Biochemist: The target is the ribonuclease VapC: MYMLDTNICIYIIKNKPASVRAKFEQMQIGDVAMSMITFGELEYGALRSQNAIRQLQIIDDLSRYIPVLAMQQEVAKTYAEIRADLTSKGTPIGNNDLWIAAHARTIGATLVSNNTKEFVRVDGLKLENWV

The starting design is a 70-residue minibinder: MSKEDKEEITKLALKILTRLGDLKQFLTDILEINKRAGNDEEIKDMLKDMIEIVDRLMDLTIKIAEKVRQ

A model of the two together, with the target as the first chain:
């Protein structure tokens, strides 16, 4: 199971960079998903755009074959653990990124992101960059 | 159907779905151009029909992939 972050989803939609969509197309439908946090970020970006109706439709279409995963209660425990660890080390990451990392680690998914500099700080997180 | 055949079909489904997404974007672009350039009703209706066909193709592609995975 691969969990795609917000930017990877945008790269797939736009086919820019083309390497990301090419890698995505090597996967099988059913092997890739997104966190509900990623979906929230995509929806927010759409609502801020000049053509919100169109952008919301693009995200809705994407969610038909990149499923949006709800978070179990266990994700919150993982979030707290990761946050406490990173805070003690003085190396915090953004709050939404922290939730996405917690979600991926809890379900044993490989997180796909171009922001590997921050995510490598999270112990026990499987991580790939398709850029 | 073999495991290898199922994997090939579900990979092709993703390729189809990304191209259908692109096609829908191009049709929507033409619809927006038509809106600002005279708003021809016949062109508008044809583009809306084409977008509906694309949506149906996406539905069927996903259903094929789901059936193959059973």
């Amino acid at each position: 199971m691969y969990m795609l972050d917000t930017n990877i989803c945008i790269y797939i939609i736009k086919n820019k960079p083309a390497s990301v969509r090419a890698k995505f197309e090597q996967m099988q439908i059913g092997d890739v998903a997104m966190s509900m946090i990623t979906f929230g970020e995509l929806e927010y970006g759409a609502l801020r755009s000049q053509n919100a109706i169109r952008q919301l439709q693009i995200i809705d279409d994407l969610s038909r074959y990149i499923p949006v995963l709800a978070m179990q209660q266990e994700v919150a425990k993982t979030y707290a653990e990761i946050r406490a660890d990173l805070t003690s080390k003085g190396t915090p990451i953004g709050n939404n990124d922290l939730w996405i990392a917690a979600h991926a680690r809890t379900i044993g998914a490989t997180l796909v992101s171009n922001n590997t500099k921050e995510f490598v700080r999270v112990d026990g997180l499987k991580l790939e960059n398709w850029v | 159907m073999s495991k290898e055949d199922k994997e090939e079909i579900t990979k092709l489904a993703l390729k189809i779905l990304t191209r259908l997404g692109d096609l829908k974007q191009f049709l929507t672009d033409i619809l927006e151009i038509n809106k600002r350039a005279g708003n021809d009703e016949e062109i508008k209706d044809m583009l809306k029909d084409m977008i509906e066909i694309v949506d149906r193709l996406m539905d069927l592609t996903i259903k094929i992939a789901e059936k193959v995975r059973q």

Where do they meet?

Structural biologist: Two binder helices cover a mostly helical site, where the target's nonpolar Phe24 and Ile29 and aromatic Tyr65 lie among charged Arg21, Glu25, Arg54, Asp61 and Arg64. All structures and outcomes here are computed predictions, not measurements.

Biochemist: What comes of mutating the binder's glutamate 7 to aspartate and alanine 13 to valine?

Structural biologist: The candidate ranks worse. In the first helix, Asp7 hydrogen-bonds to target Gln28 and Val13 rests against target Ile29. However, binder Thr10 loses its own hydrogen bond to Gln28, which may outweigh those gains.

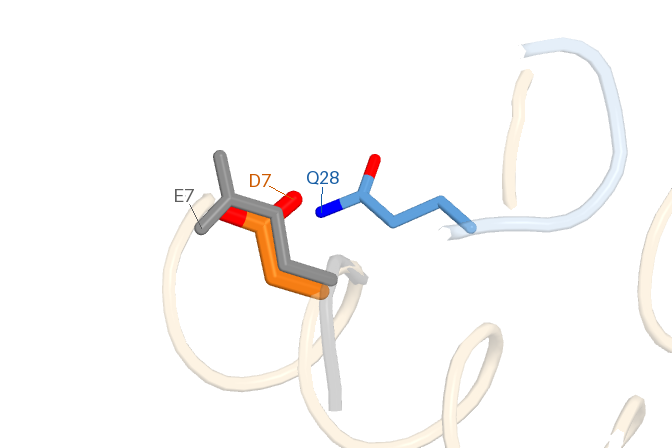
Glutamate 7 to aspartate is shown beside target Gln28, with the old side chain gray, the new orange and the target blue. These views use one predicted model apiece and draw its polar contacts as dashes; the text follows the consensus of the predictions, so the two can differ.

Biochemist: And threonine 10 to serine with lysine 11 to arginine?

Structural biologist: The modelled interface improves, making this the template, the best design so far and the base for further mutations. Ser10 keeps the hydrogen bond to target Gln28 and bonds to the target's Ile29 backbone through its side chain instead of its main chain. Arg11 touches target Gln26 but leaves Gln28. Serine's hydroxyl may suit this loop, though neither mutation is isolated.

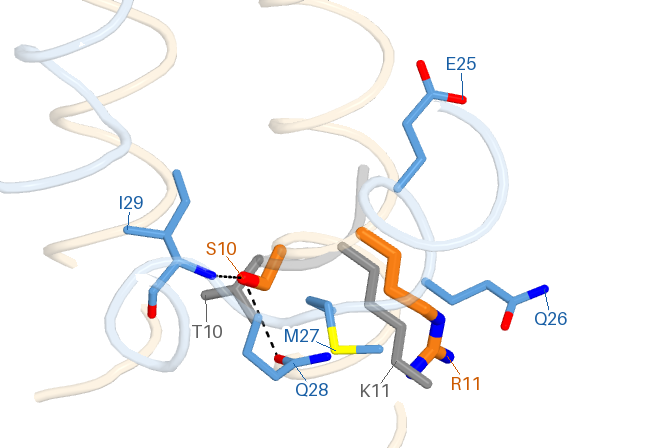
Threonine 10 to serine and lysine 11 to arginine face target Gln26, Gln28 and Ile29.

Biochemist: What about leucine 17 to isoleucine, arginine 19 to aspartate, aspartate 22 to asparagine and aspartate 59 to glutamate?

Structural biologist: Predicted affinity falls sharply, and the binder cannot be placed reliably. The template's Arg19 and Asp22 form salt bridges with target Glu25 and Arg21, respectively. Disrupting both might contribute, but any of the four mutations could matter.

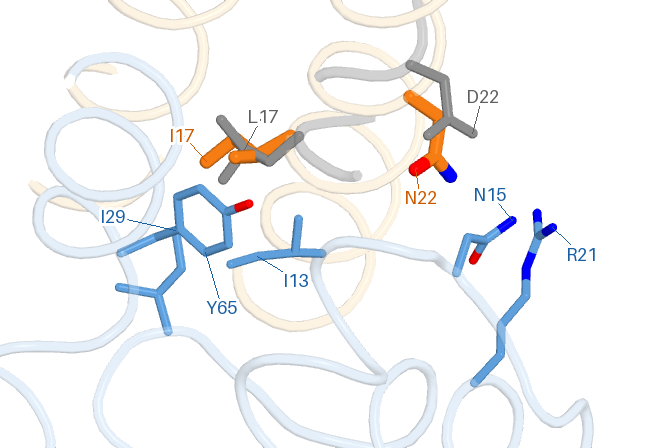
Leucine 17 to isoleucine and aspartate 22 to asparagine appear with target Arg21 and Tyr65.

Biochemist: Leucine 14 to lysine, leucine 17 to phenylalanine, aspartate 29 to phenylalanine and arginine 69 to serine?

Structural biologist: This ranks far worse, with no dependable binding geometry. The template's Leu14 nestles against target Phe24, Met27 and Ile29, probably a poor home for a charge. The side chains that pair with target Arg54 and Asp31 also disappear.

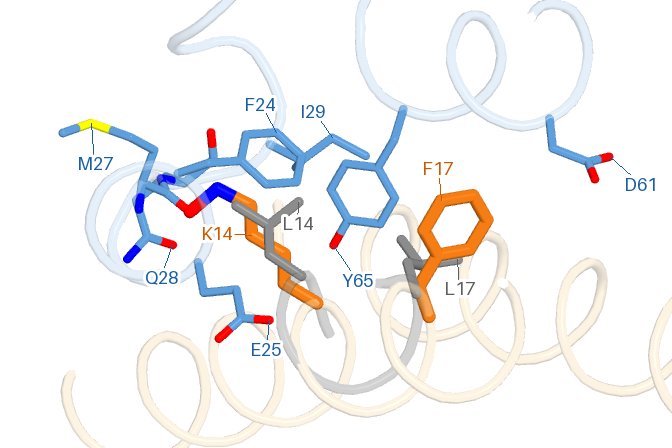
Leucine 14 to lysine and leucine 17 to phenylalanine are drawn with target Phe24, Ile29 and Tyr65.

Biochemist: How do aspartate 29 to isoleucine and isoleucine 62 to leucine fare?

Structural biologist: The modelled interface deteriorates. The new isoleucine touches target Arg54 but cannot pair with its charge, and binder Gln25 loses its hydrogen bonds to that arginine. On the second helix, the leucine still meets target Arg64 and Tyr65, so the polar losses seem the likelier cause.

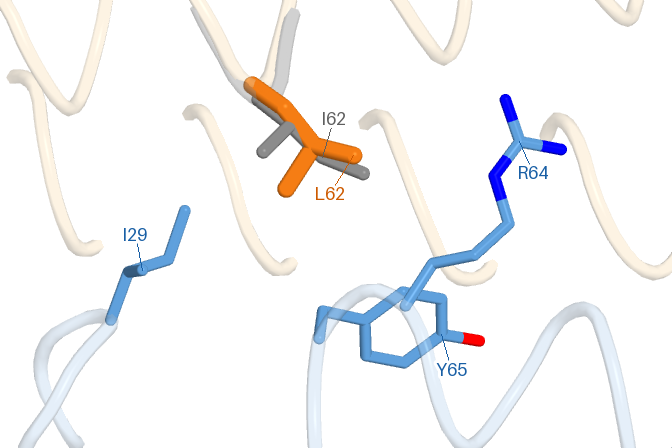
Isoleucine 62 to leucine sits near target Ile29, Arg64 and Tyr65.

Biochemist: Threonine 18 to histidine with glutamate 52 to arginine?

Structural biologist: The candidate ranks far worse. His18 trades a hydrogen bond to target Glu25 for bonds to target Asn15 and the Ile12 backbone, while position 52 makes no lasting contact either way. Binder Asp22 loses its salt bridge to target Arg21, and binder Gln25 a hydrogen bond to target Arg54, which may explain part of the drop.

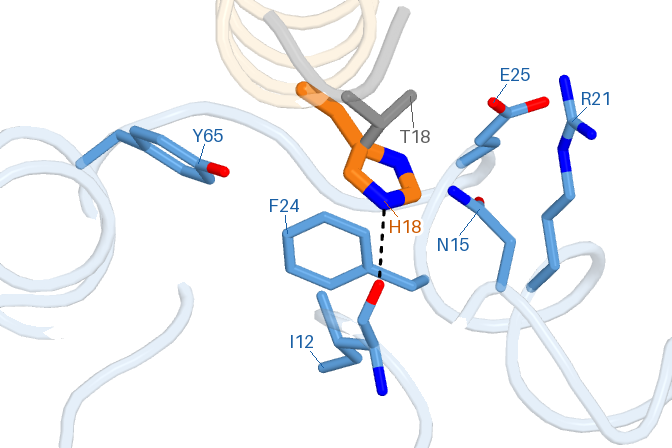
Threonine 18 to histidine is shown among target Ile12, Asn15, Phe24 and Glu25.

Biochemist: What of leucine 17 to alanine, threonine 18 to histidine, glycine 21 to phenylalanine and methionine 50 to alanine?

Structural biologist: Predicted affinity rises, and all four enter the template. Where glycine made no stable contact, Phe21 lies against target Ile13, Ile58, Asp61, Leu62 and Tyr65, plausibly filling a largely hydrophobic hollow. His18 hydrogen-bonds to the target's Asn15, Tyr65 and Ile12 backbone. Ala17 still touches Tyr65, and Ala50 has no regular partner. Since His18 also appeared in a losing candidate, Phe21 is a tempting explanation, but it is not isolated.

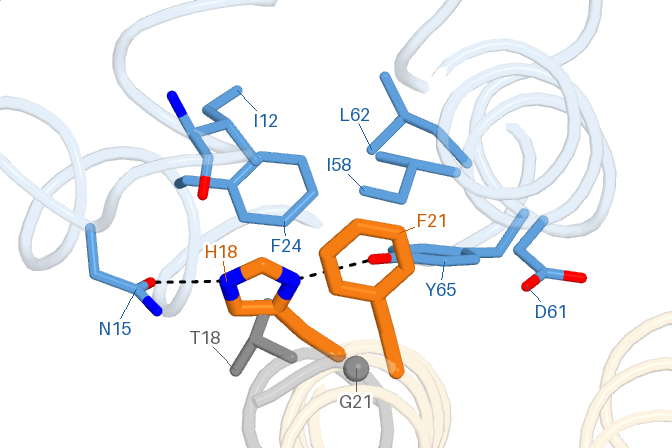
Threonine 18 to histidine and glycine 21 to phenylalanine face target Ile12, Asn15, Ile58, Leu62 and Tyr65.

Biochemist: Isoleucine 62 to valine and alanine 65 to glycine?

Structural biologist: The ranking is essentially unchanged, so the template stays. Binder position 62 shifts from target Arg64 to Tyr65, and Gly65 only grazes target Ile29. New contacts elsewhere, including binder Leu14 against Tyr65, may compensate for the trimming.

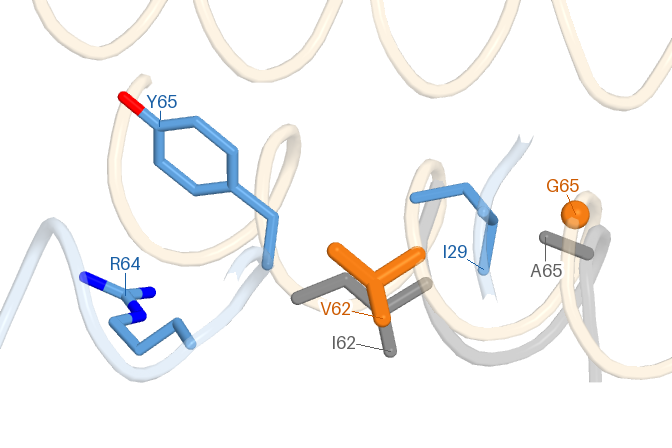
Isoleucine 62 to valine and alanine 65 to glycine appear beside target Ile29, Arg64 and Tyr65.

Biochemist: And methionine 58 to glutamine with alanine 65 to serine?

Structural biologist: Predicted affinity falls. Gln58 hydrogen-bonds to target Arg64 where methionine lay against it, and still touches target Tyr65; Ser65 stays against target Ile29. Both put polar groups at packing positions, where shedding water may cost more than the new bond repays.

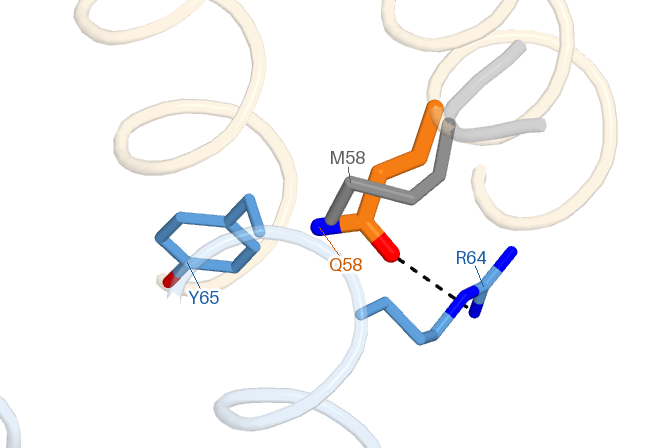
Methionine 58 to glutamine is drawn with target Arg64 and Tyr65.

Biochemist: Arginine 11 to phenylalanine and phenylalanine 21 to asparagine?

Structural biologist: The modelled interface deteriorates severely, leaving the binder's placement uncertain. Small, polar asparagine probably cannot replace the ring against target Ile13, Ile58 and Leu62, though losing Arg11 beside target Gln26 and Gln28 may also count.

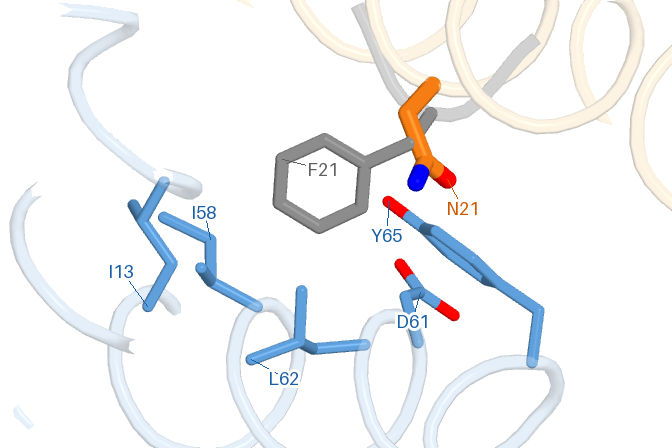
Phenylalanine 21 to asparagine is overlaid on the earlier design's pose, near target Ile13, Ile58, Leu62 and Tyr65.

Biochemist: What about serine 10 to threonine, alanine 17 to leucine, histidine 18 to aspartate and aspartate 59 to glutamate?

Structural biologist: That ranks worse. Asp18 keeps a hydrogen bond to target Tyr65, loses those to Ile12 and Asn15, and brings negative charge near target Glu25. Glu59 lacks the salt bridge to target Arg64. Thr10 and Leu17 keep their predecessors' partners, so I suspect the new acids more.

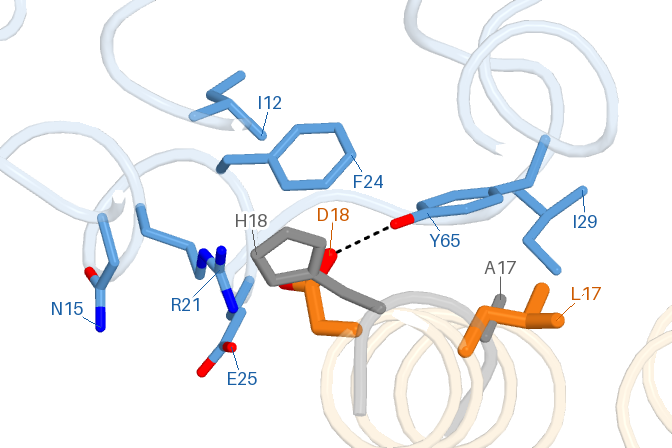
Histidine 18 to aspartate and alanine 17 to leucine lie near target Asn15, Glu25 and Tyr65.

Biochemist: Lysine 24 to glutamate and aspartate 29 to glutamate?

Structural biologist: Predicted affinity falls. Lys24 formed a salt bridge with target Asp61, whereas Glu24 sets acid against acid. Glu29 preserves the bridge to target Arg54, which points to the charge reversal as the probable cost.

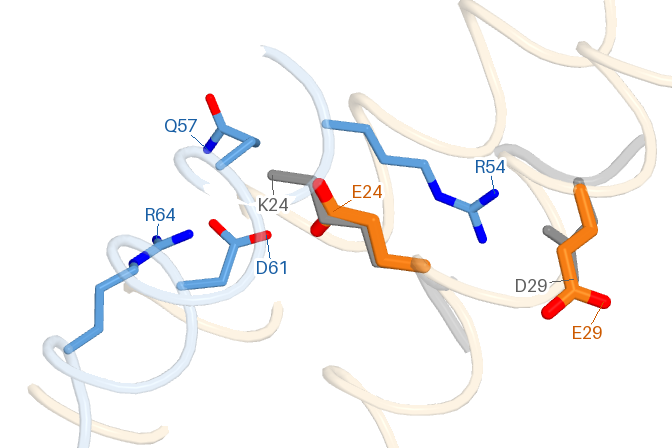
Lysine 24 to glutamate and aspartate 29 to glutamate face target Asp61 and Arg54.

Biochemist: How about phenylalanine 21 to valine with threonine 28 to arginine?

Structural biologist: It ranks far worse. Of the ring's target partners, Val21 reaches only Tyr65, suggesting that hydrophobicity without size is insufficient. Arg28 also leaves target Arg54 for Gln57, and other binder contacts with Arg54 thin out, so the blame may be shared.

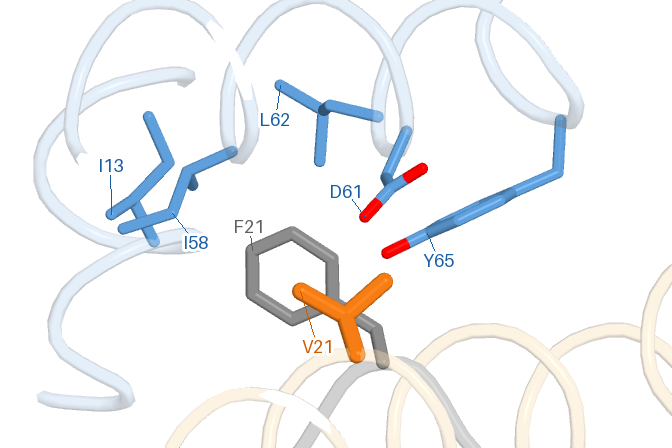
Phenylalanine 21 to valine is shown with target Ile13, Ile58, Leu62 and Tyr65.

Biochemist: Glutamine 25 to arginine and glutamate 32 to serine?

Structural biologist: Predicted affinity holds about level, and the template stands. Arg25 adds packing against target Ile13 and a hydrogen bond to its backbone. Ser32 gives up the salt bridge to target Arg54, and binder His18 its bond to target Ile12. The gains and losses may cancel.

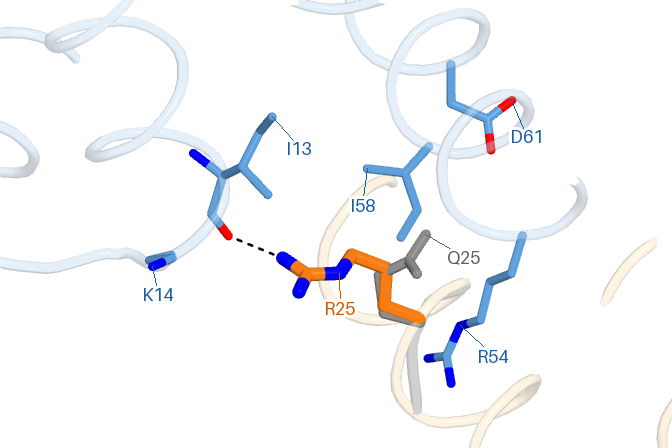
Glutamine 25 to arginine appears among target Ile13, Arg54 and Ile58.

Biochemist: And arginine 19 to aspartate with alanine 65 to glycine?

Structural biologist: The modelled interface improves, and both join the template. Arg19 paired with target Glu25 but sat near positive target Arg21; Asp19 turns that repulsion into a salt bridge. Gly65 nearly lets go of target Ile29, while binder Ser10 and Arg11 gain bonds to the target backbone and binder Leu14 reaches target Tyr65. Glycine was part of a neutral pair earlier, hinting at Asp19, although the earlier collapse of a candidate carrying Asp19 suggests context matters.

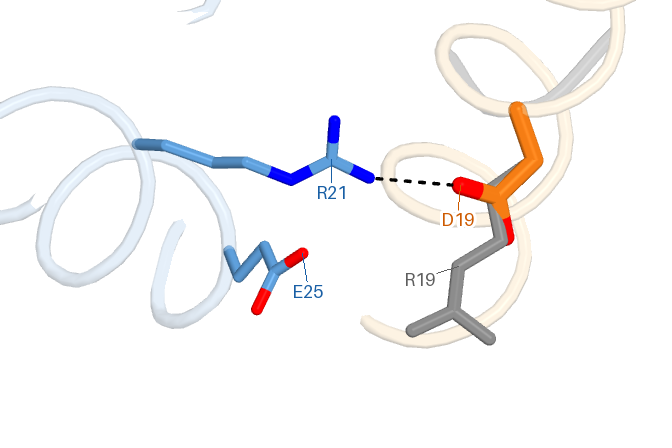
Arginine 19 to aspartate is drawn beside target Arg21 and Glu25.

Biochemist: Alanine 17 to leucine and glycine 65 to alanine?

Structural biologist: This candidate ranks worse. Leu17 still touches target Tyr65 and Ala65 regains target Ile29, but the contacts just gained by binder Ser10, Arg11 and Leu14 vanish. The extra bulk may keep the helices from settling as closely.

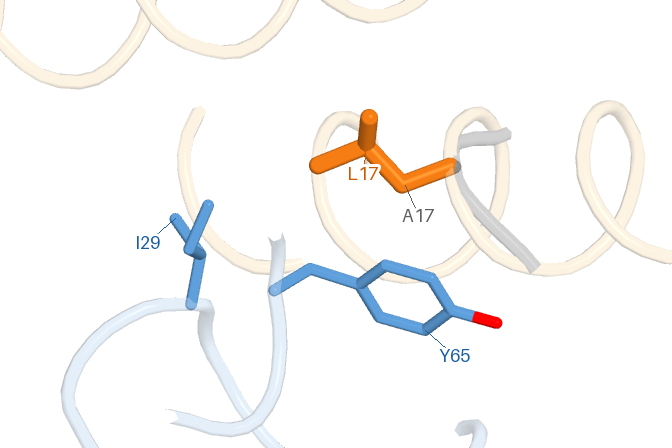
Alanine 17 to leucine sits by target Ile29 and Tyr65.

Biochemist: What follows from histidine 18 to phenylalanine and phenylalanine 21 to histidine?

Structural biologist: The modelled interface deteriorates. Phe18 packs broadly but cannot make histidine's hydrogen bonds. His21 bonds to target Tyr65 and the Ile58 backbone yet misses target Ile13, and binder Asp22 loses its bridge to target Arg21. The rings seem better matched with the polar one at 18.

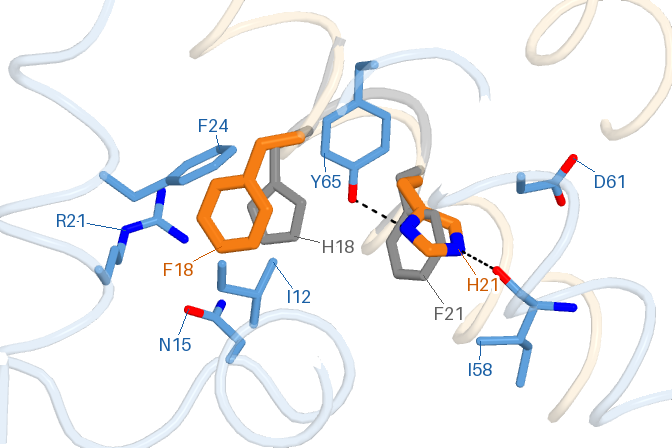
Histidine 18 to phenylalanine and phenylalanine 21 to histidine face target Ile12, Asn15, Ile58 and Tyr65.

Biochemist: Glutamate 7 to threonine, arginine 11 to leucine, lysine 24 to glutamine and glutamate 32 to tryptophan?

Structural biologist: Predicted affinity falls steeply, and no trustworthy arrangement emerges. The replaced residues supplied salt bridges to target Asp61 and Arg54, plus hydrogen bonds to target Asn51 and the Glu25 backbone. Removing them together may leave the first helix poorly anchored.

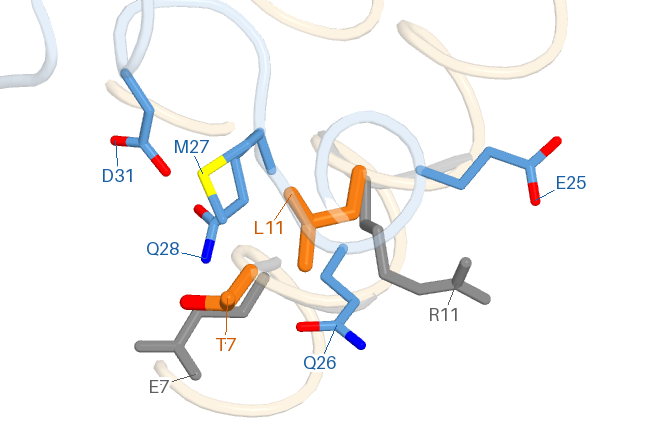
Arginine 11 to leucine and glutamate 7 to threonine are overlaid on the earlier design's pose, near target Glu25, Gln26 and Gln28.

Biochemist: Glutamine 25 to alanine with isoleucine 62 to leucine?

Structural biologist: It ranks worse. Ala25 keeps the backbone hydrogen bond to target Arg54 but loses the side-chain bond and the contact with target Ile58. The leucine retains isoleucine's partners, yet binder Arg69 loses its links to target Ile29 and Asp31. Either mutation could be responsible.

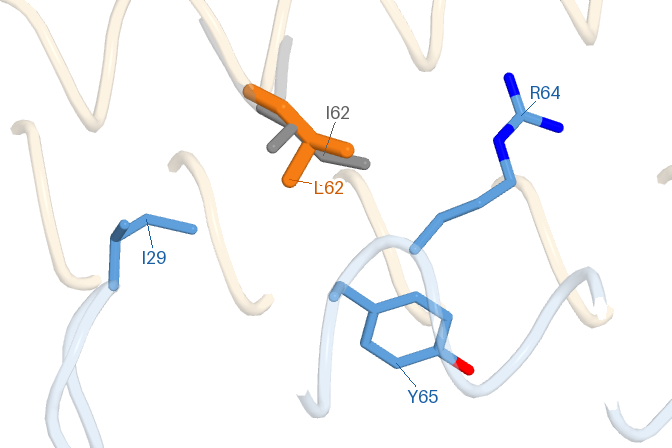
Isoleucine 62 to leucine is shown with target Ile29, Arg64 and Tyr65.

Biochemist: Which design is best overall?

Structural biologist: The template that gained Asp19 and Gly65, which also carries Ser10, Arg11, Ala17, His18, Phe21 and Ala50. It ranks far better than the start, with a confidently predicted interface: MSKEDKEEISRLALKIAHDLFDLKQFLTDILEINKRAGNDEEIKDMLKDAIEIVDRLMDLTIKIGEKVRQ

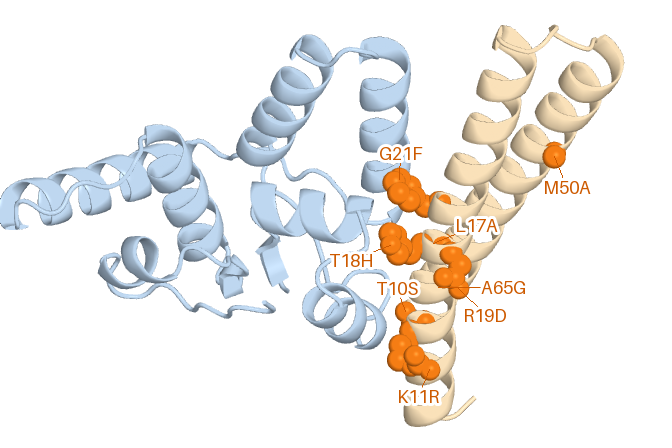
The whole complex shows the target in pale blue and the binder in pale orange, with side chains that differ from the start as orange spheres.

Biochemist: So what does this target want from a binder?

Structural biologist: The predictions favor a first helix with a hydrophobic center: Leu14 against target Phe24 and Ile29, and a large nonpolar ring at 21 against target Ile13, Ile58, Leu62 and Tyr65. Alongside that ring, they favor a small residue at 17 and a hydrogen-bonding histidine at 18. On the second helix, nonpolar Met58 and Ile62 cover target Arg64 and Tyr65.

Around this center they favor complementary polar groups: acids at 19 and 22 for target Arg21, lysine at 24 for target Asp61, a long polar side chain at 25 and an acid at 29 for target Arg54, and aspartate at 59 for target Arg64. Binder Ser10, Arg11 and Arg69 hold the target's backbone. The predictions disfavor shrinking position 21, making 14, 21 or 58 polar, placing acids at 18 or 24, and stripping several salt bridges at once. Because the mutations came in groups, each preference remains an inference.